The binder covered a stretch of helices and loops on an ankyrin repeat-containing protein from Musa, a surface where leucine, proline and other nonpolar side chains lay among charged ones. The structures discussed here were all models, so every effect on binding is a prediction rather than a measurement.

Target sequence: MELVPELFTPMNRELLEAARSGDTNILGTSIPDVHVTAGGNSMLHIAAKQGHTDFCKRVLDLQPLLLPLKNARGDTPLHIAARAGHHQLVNDLISTATERSAQGDDRVRSLVQMANDVRNTALHEAVQNGHEQVVDALMAKAPGVSAVANNVNGVSPLFMAVECESVPIVRRLLEAGEASCDGPNGQTALHSAVLRNHGQYINYTSM

Starting binder, a 112-residue nanobody: EVQLVESGGGLVQAGGSLRLSCVASGINVRDSFMAWYRQPPGNERDWVATIVEEVILYADSVKGRFTVSRDNAKNTLYLQMNSLEPEDTATYYCWDFRNKIWGQGTLVTVSS

Predicted complex (target, then binder):
Amino acid sequence: MELVPELFTPMNRELLEAARSGDTNILGTSIPDVHVTAGGNSMLHIAAKQGHTDFCKRVLDLQPLLLPLKNARGDTPLHIAARAGHHQLVNDLISTATERSAQGDDRVRSLVQMANDVRNTALHEAVQNGHEQVVDALMAKAPGVSAVANNVNGVSPLFMAVECESVPIVRRLLEAGEASCDGPNGQTALHSAVLRNHGQYINYTSM
Amino acid sequence: EVQLVESGGGLVQAGGSLRLSCVASGINVRDSFMAWYRQPPGNERDWVATIVEEVILYADSVKGRFTVSRDNAKNTLYLQMNSLEPEDTATYYCWDFRNKIWGQGTLVTVSS
């Protein structure tokens, strides 16, 4: 008698090492169980941190349900790839969401909008770490909705970019035309730009 | 106690439609990480679709024909199945990832 498999199984050493190294040889034709570490990281989380694009593609072919899975900190694999700056992998994760969604379904934006435990989206993570190409990838797919989200400190991606003095990222966010200026304690990105005497920022926000 | 109860299965001609329901108790469908699976006769359970927050993903075999939705007021997850084929014949289960709970299943038979 075959029992119904548990979908969350503790990560074993062999799968962990394969995900860390990007070695697809251990991946069979079917992986019915979802394997997670004590921190809730699936193979996709682990490989996304390392940027193992081919491994991630193989895992998503076998287990597409890992795409929106959150670890113990609320991070999806997209958060991790964005934080680490793996822009090709970010594109691949978004493409999988598109391929697995119903035709005409705008649910790929929902993946980009998912927030971790500090309410950072993947866009916050890319901005915080200065990953311009990841910002481009995320803004191409969900420009308005990602740019208006605020984390637990009331900080938008635009405010974060201004505080980091990342002129190229500020420009990218402002050119989308829908970015929130929100920051902590009621301070806005415009207030920060004026205080820092960045005329380039002022011209964008006054338009 | 968490419980999932599927219903809406039955016999349908190829090309027809059915809507399956999964009524949940003990959890809020609004905040859940849930899926539909199916078990064809004599085979293992296959993933059909997953919903978490506003993200909905489908298996290639059902994409474009099946639609997942929620009714939070009725605490119910739905699977709308259109353009049914004999290969869709299976017992359909809903699954809650957080509590690791299956429903009892509802049988769908598609005749040619």

Numbering is sequential along each chain, with no antibody scheme applied. In the starting model, the binder's CDR2 lay across target residues Pro68, Lys70, Arg100 and Met114, while CDR3 met the target's N-terminal loop around Leu7 and Phe8. Each design was built on the baseline, meaning the best sequence up to that point.

F33L, in CDR1, ranked lower than the starting baseline. The binder's Phe33 had rested against target Leu69, and with leucine there the complex could not be modeled reliably. Leucine is still hydrophobic but offers less surface than a phenyl ring, which may have mattered in this setting. Phe33 stayed.

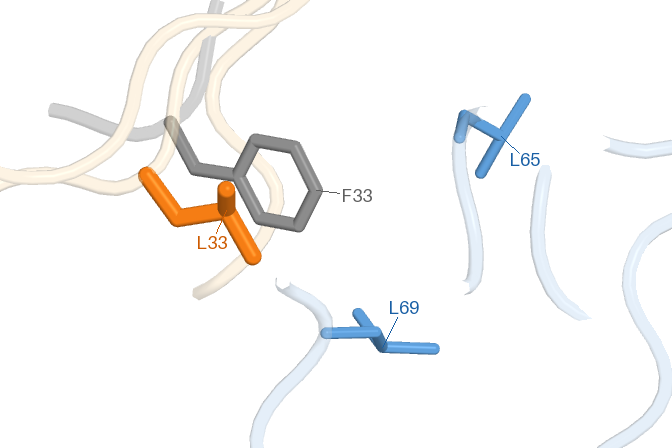
F33L beside target Leu65 and Leu69, with the old side chain in gray, the new one in orange and target residues in blue. These views use one predicted model apiece and draw its polar contacts as dashes; the text goes by what most predictions agree on, which may be fewer bonds.

E53R was predicted to destabilize the complex severely. Glu53, in the binder's CDR2, had formed a salt bridge with target Lys70, and the arginine variant had no dependable placement. Reversing the charge would remove that attraction and bring two positive groups together, a plausible reason for the drop.

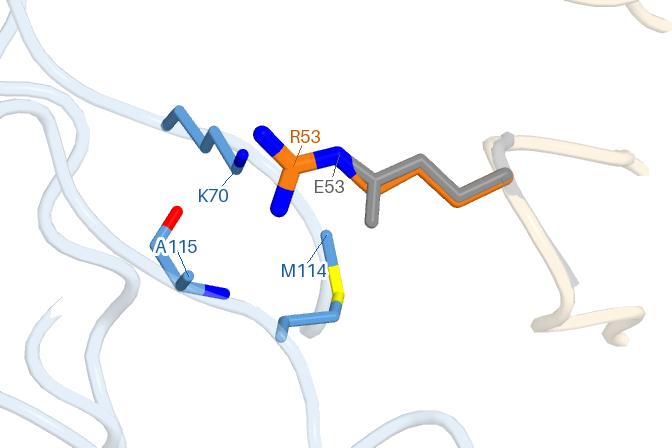
E53R overlaid on the baseline pose, near target Lys70, Met114 and Ala115.

The combination of F33T, E53I and F97L underperformed badly in silico. On the binder, Phe33 had touched target Leu69, Glu53 had paired with target Lys70, and Phe97 in CDR3 had lain against target Leu7, Phe8 and Leu65. The design gave up both rings and the negative charge at once, and its binding mode was uncertain, so no single change could be blamed.

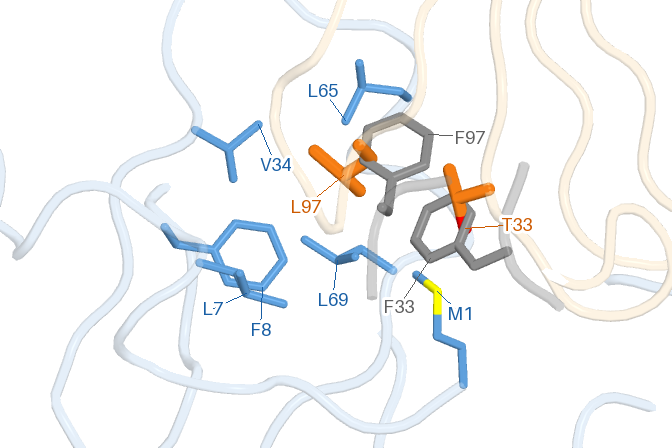
F97L and F33T among target Met1, Leu7, Phe8, Val34, Leu65 and Leu69.

V52F, in CDR2, was expected to enhance affinity. The binder's Val52 had reached only target Pro68, whereas phenylalanine also touched Lys70 and Met114, and the neighboring binder Glu53 gained contact with Met114 too. A flat ring suits proline, methionine and the hydrocarbon stem of lysine, and it probably filled space that valine had left open. Binder Tyr58 lost one of its hydrogen bonds to target Arg100, and binder Lys100 lost its salt bridge to target Glu6, but the gains apparently outweighed this. V52F entered the baseline.

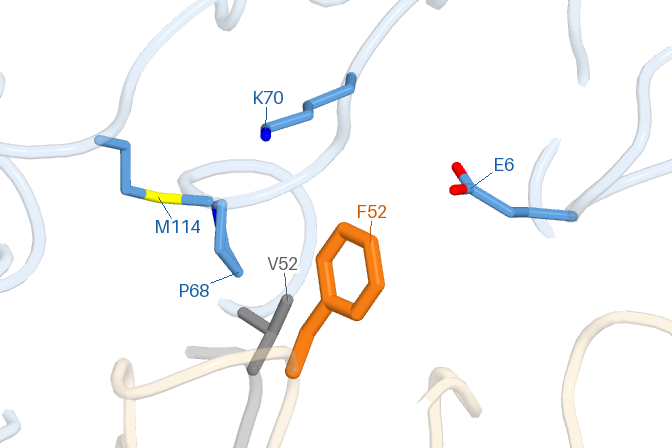
V52F with target Glu6, Pro68, Lys70 and Met114.

Changing F33I, Y58H and R98L together ranked far lower. Besides Phe33 and its contact with target Leu69, this affected the binder's Tyr58, which shared a backbone-to-backbone hydrogen bond with target Arg100 and lay against Ser101 and Ala102. Binder Arg98, in CDR3, had no consistent partner. Histidine could in principle keep a backbone bond, but no trustworthy model emerged to show whether it did or which change was costly.

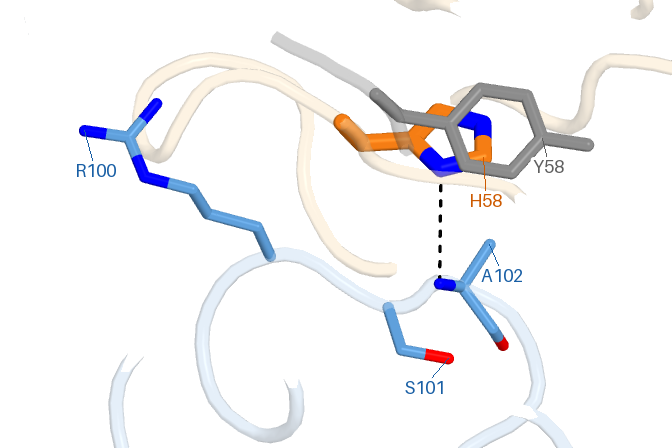
Y58H next to target Arg100, Ser101 and Ala102.

With V55Q, Y58W and F97G, affinity was expected to fall sharply. The binder's Val55 had nestled among target Pro68, Ser110, Leu111 and Met114, a largely nonpolar spot where a glutamine amide might be poorly satisfied. Tryptophan added bulk where binder Tyr58 met target Ser101 and Ala102, and glycine removed the side chain with which binder Phe97 touched target Leu65. Any of these could have contributed, and the models did not settle on an arrangement.

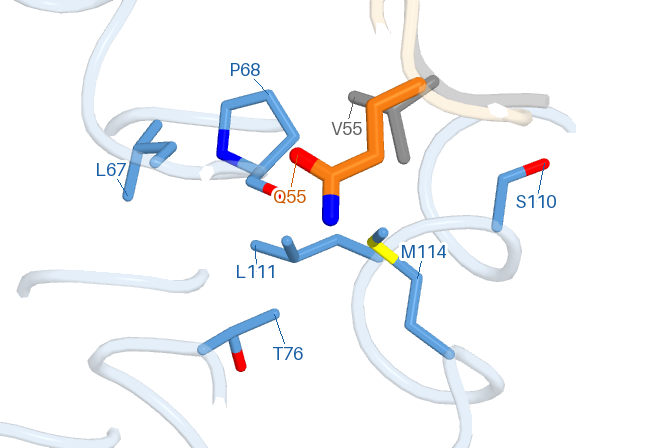
V55Q overlaid on the baseline pose, with target Leu67, Pro68, Thr76, Ser110, Leu111 and Met114.

F52W, L57D and R98N were jointly predicted to destabilize the complex by a wide margin. Tryptophan enlarged the binder ring that sat against target Pro68, Lys70 and Met114. Aspartate put a charge where binder Leu57 had contacted target Leu67, Pro68 and Arg100, while binder Arg98 still had no regular contact to lose. Burying a carboxylate beside leucine and proline could be expensive even with an arginine nearby, but the variant's placement was unreliable and the changes were not separated.

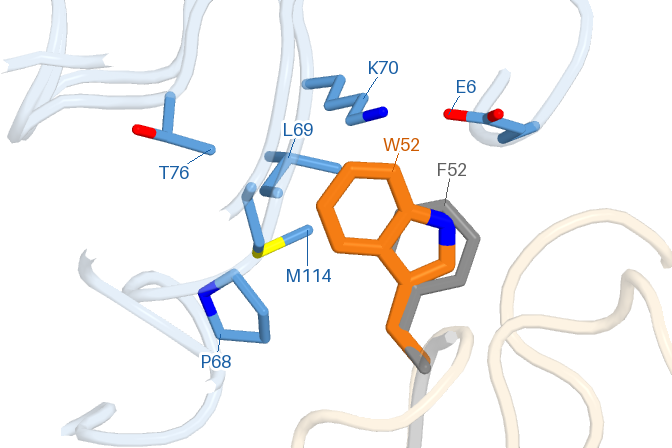
F52W overlaid on the baseline pose, with target Glu6, Pro68, Leu69, Lys70, Thr76 and Met114.

E53D ranked far below the baseline. The binder's Glu53 had been bridging to target Lys70 and touching Met114, and with aspartate no convincing complex formed in the models. Since the charge was preserved, reach seemed to matter as well: a side chain shorter by one methylene may have been unable to serve both partners.

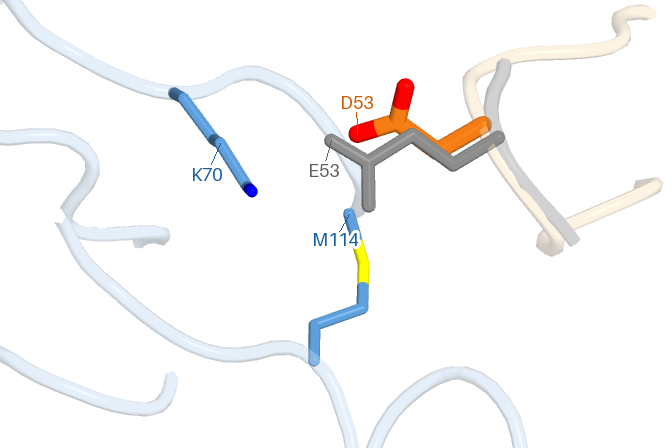
E53D overlaid on the baseline pose, beside target Lys70 and Met114.

N28T, E54D and F97P together outperformed the baseline in silico by a large margin. Binder position 28, in CDR1, made no lasting target contact with either side chain. Binder Glu54 had hydrogen-bonded to target Ser110 through a backbone group, whereas Asp54 only grazed Arg107 and Ser110. Binder Pro97 kept the contact that phenylalanine had with target Leu65 and also touched Phe8.

Nearby, binder Arg98 gained a backbone-to-backbone hydrogen bond with target Phe8, although binder Lys100 lost touch with that residue. Binder Trp95 picked up target Leu65, and framework Trp47 picked up target Arg100. Proline restricts the backbone and may have held CDR3 in a useful shape, but the credit belonged to the set as a whole. All three changes were carried forward.

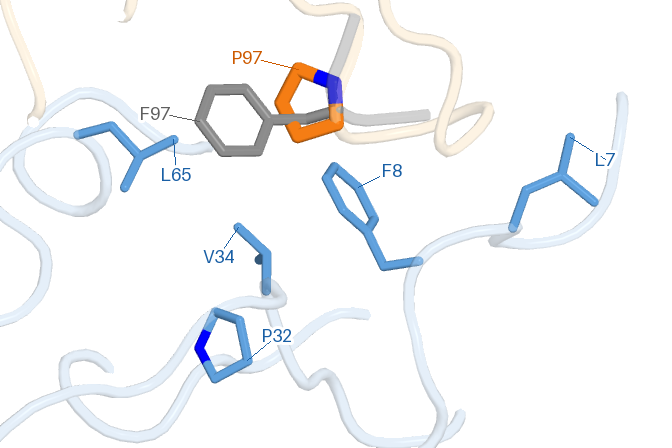
F97P with target Leu7, Phe8, Pro32, Val34 and Leu65.

E53W was expected to reduce affinity greatly. The binder's Glu53 had still been paired with target Lys70 and in contact with Met114, and the tryptophan variant could not be positioned with any certainty. An indole can lie against methionine but cannot make a salt bridge. Alongside the arginine and aspartate results, this suggested that the site needed both the charge and the length of glutamate.

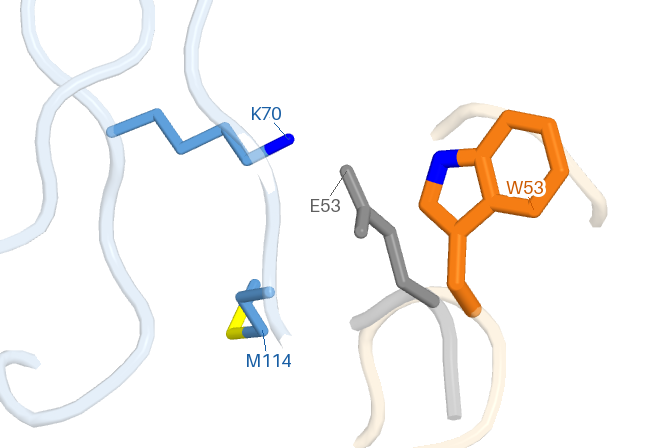
E53W overlaid on the baseline pose, next to target Lys70 and Met114.

F52I underperformed heavily in silico. Isoleucine kept the binder's contacts with target Pro68 and Met114 but no longer reached Lys70, and binder Trp95 lost target Leu65. As with the original valine, a branched aliphatic side chain seemed unable to cover this patch as well as the phenyl ring did.

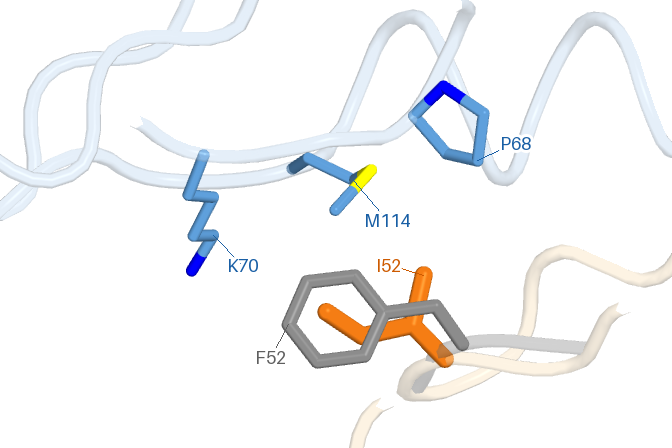
F52I with target Pro68, Lys70 and Met114.

V55W was predicted to be strongly destabilizing. The binder's Val55 had fitted between target Pro68, Ser110, Leu111 and Met114, and the tryptophan variant gave no credible binding mode. The likeliest reading was that this recess had too little room for an indole, hydrophobic though it is.

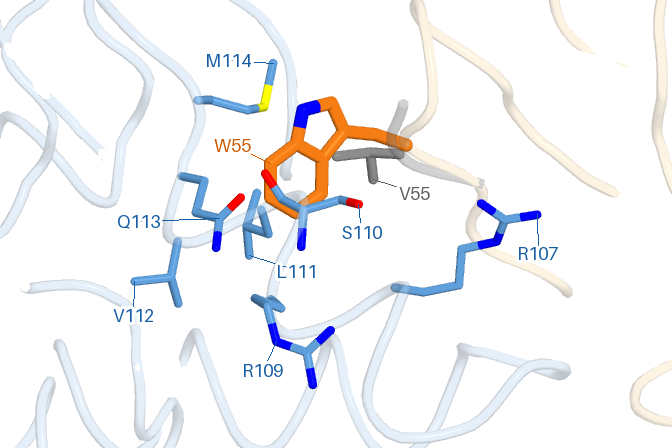
V55W overlaid on the baseline pose, with target Arg107, Arg109, Ser110, Leu111, Val112, Gln113 and Met114.

F33Y ranked about level with the baseline. By now the binder's Phe33 touched target Leu65 as well as Leu69. Tyrosine kept both, added Phe8 and hydrogen-bonded to the backbone of Leu65, while binder Arg98 gained target Leu7. The extra contacts brought no clear predicted benefit, perhaps because the new hydrogen bond only repaid the cost of taking a hydroxyl out of water. The baseline kept phenylalanine.

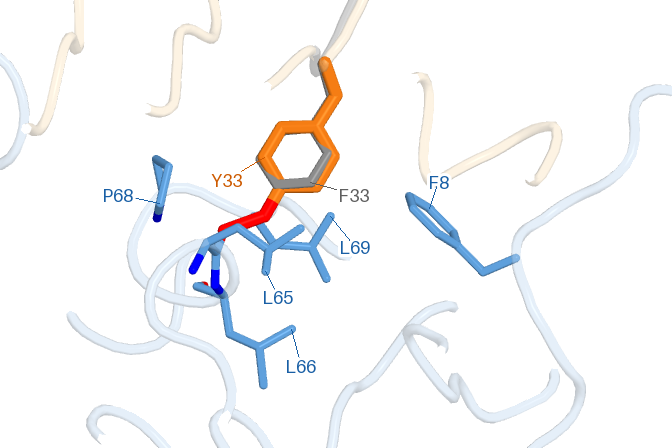
F33Y among target Phe8, Leu65, Leu66, Pro68 and Leu69.

T50V, in CDR2, ranked much lower. The binder's Thr50 and its valine replacement both touched target Leu65, so the contacts did not explain the result. The two side chains have nearly the same shape, and the threonine hydroxyl may have had a role within the nanobody itself.

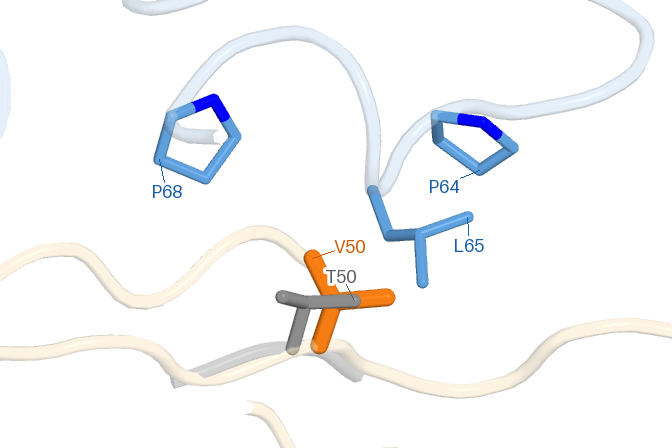
T50V near target Pro64, Leu65 and Pro68.

F33L, made on the current baseline, was predicted to stabilize the complex. The binder's Leu33 touched target Leu65 and Leu69 just as phenylalanine had, while binder Arg98 gained target Leu7 and binder Lys100 regained target Phe8. The same change had ranked lower on the starting sequence, so its value depended on its surroundings. Possibly the intervening changes had reshaped the interface enough for a smaller side chain to fit the target leucines and let CDR3 settle closer. This change was kept.

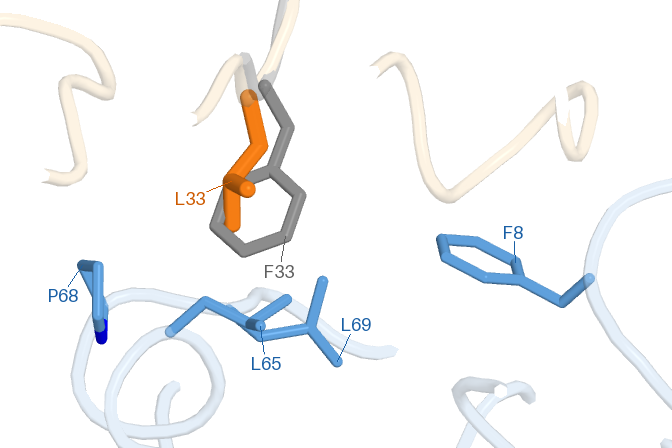
F33L with target Phe8, Leu65, Pro68 and Leu69.

That design was the best overall. It carried N28T, F33L, V52F, E54D and F97P, ranked far higher than the start, and had a confidently modeled interface.

Final sequence: EVQLVESGGGLVQAGGSLRLSCVASGITVRDSLMAWYRQPPGNERDWVATIFEDVILYADSVKGRFTVSRDNAKNTLYLQMNSLEPEDTATYYCWDPRNKIWGQGTLVTVSS

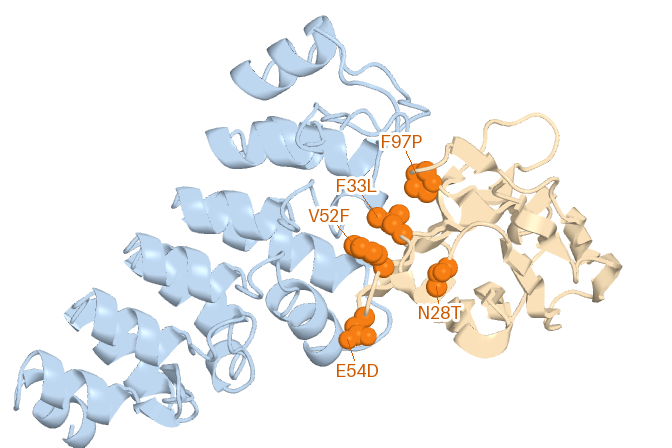
The whole final complex, with the target in pale blue, the binder in pale orange and the side chains that differ from the start as orange spheres.

For this target, the predictions favored a CDR2 that fitted closely around target Pro68, Lys70 and Met114. That meant a phenyl ring at binder position 52, glutamate at 53 to pair with Lys70, and a compact nonpolar side chain such as valine at 55. Binder Leu57 and Tyr58 extended the interface to target Arg100, with Tyr58 bonding backbone to backbone, though neither was varied alone. Target Leu65 was the other hub, surrounded by binder Leu33, Tyr37, Thr50, Trp95 and Pro97, while the backbone of binder Arg98 bonded to target Phe8. In that setting, the models preferred leucine to an aromatic ring at binder position 33, and favored Pro97 as part of a set with Thr28 and Asp54.

On the binder, the predictions argued against shortening Glu53 or giving up its negative charge, replacing Phe52 with a branched aliphatic residue, crowding position 55 with tryptophan, and swapping Thr50 for valine. They also showed that extra contacts did not always raise the ranking, and that a rejected change could be worth retesting once the rest of the interface had changed.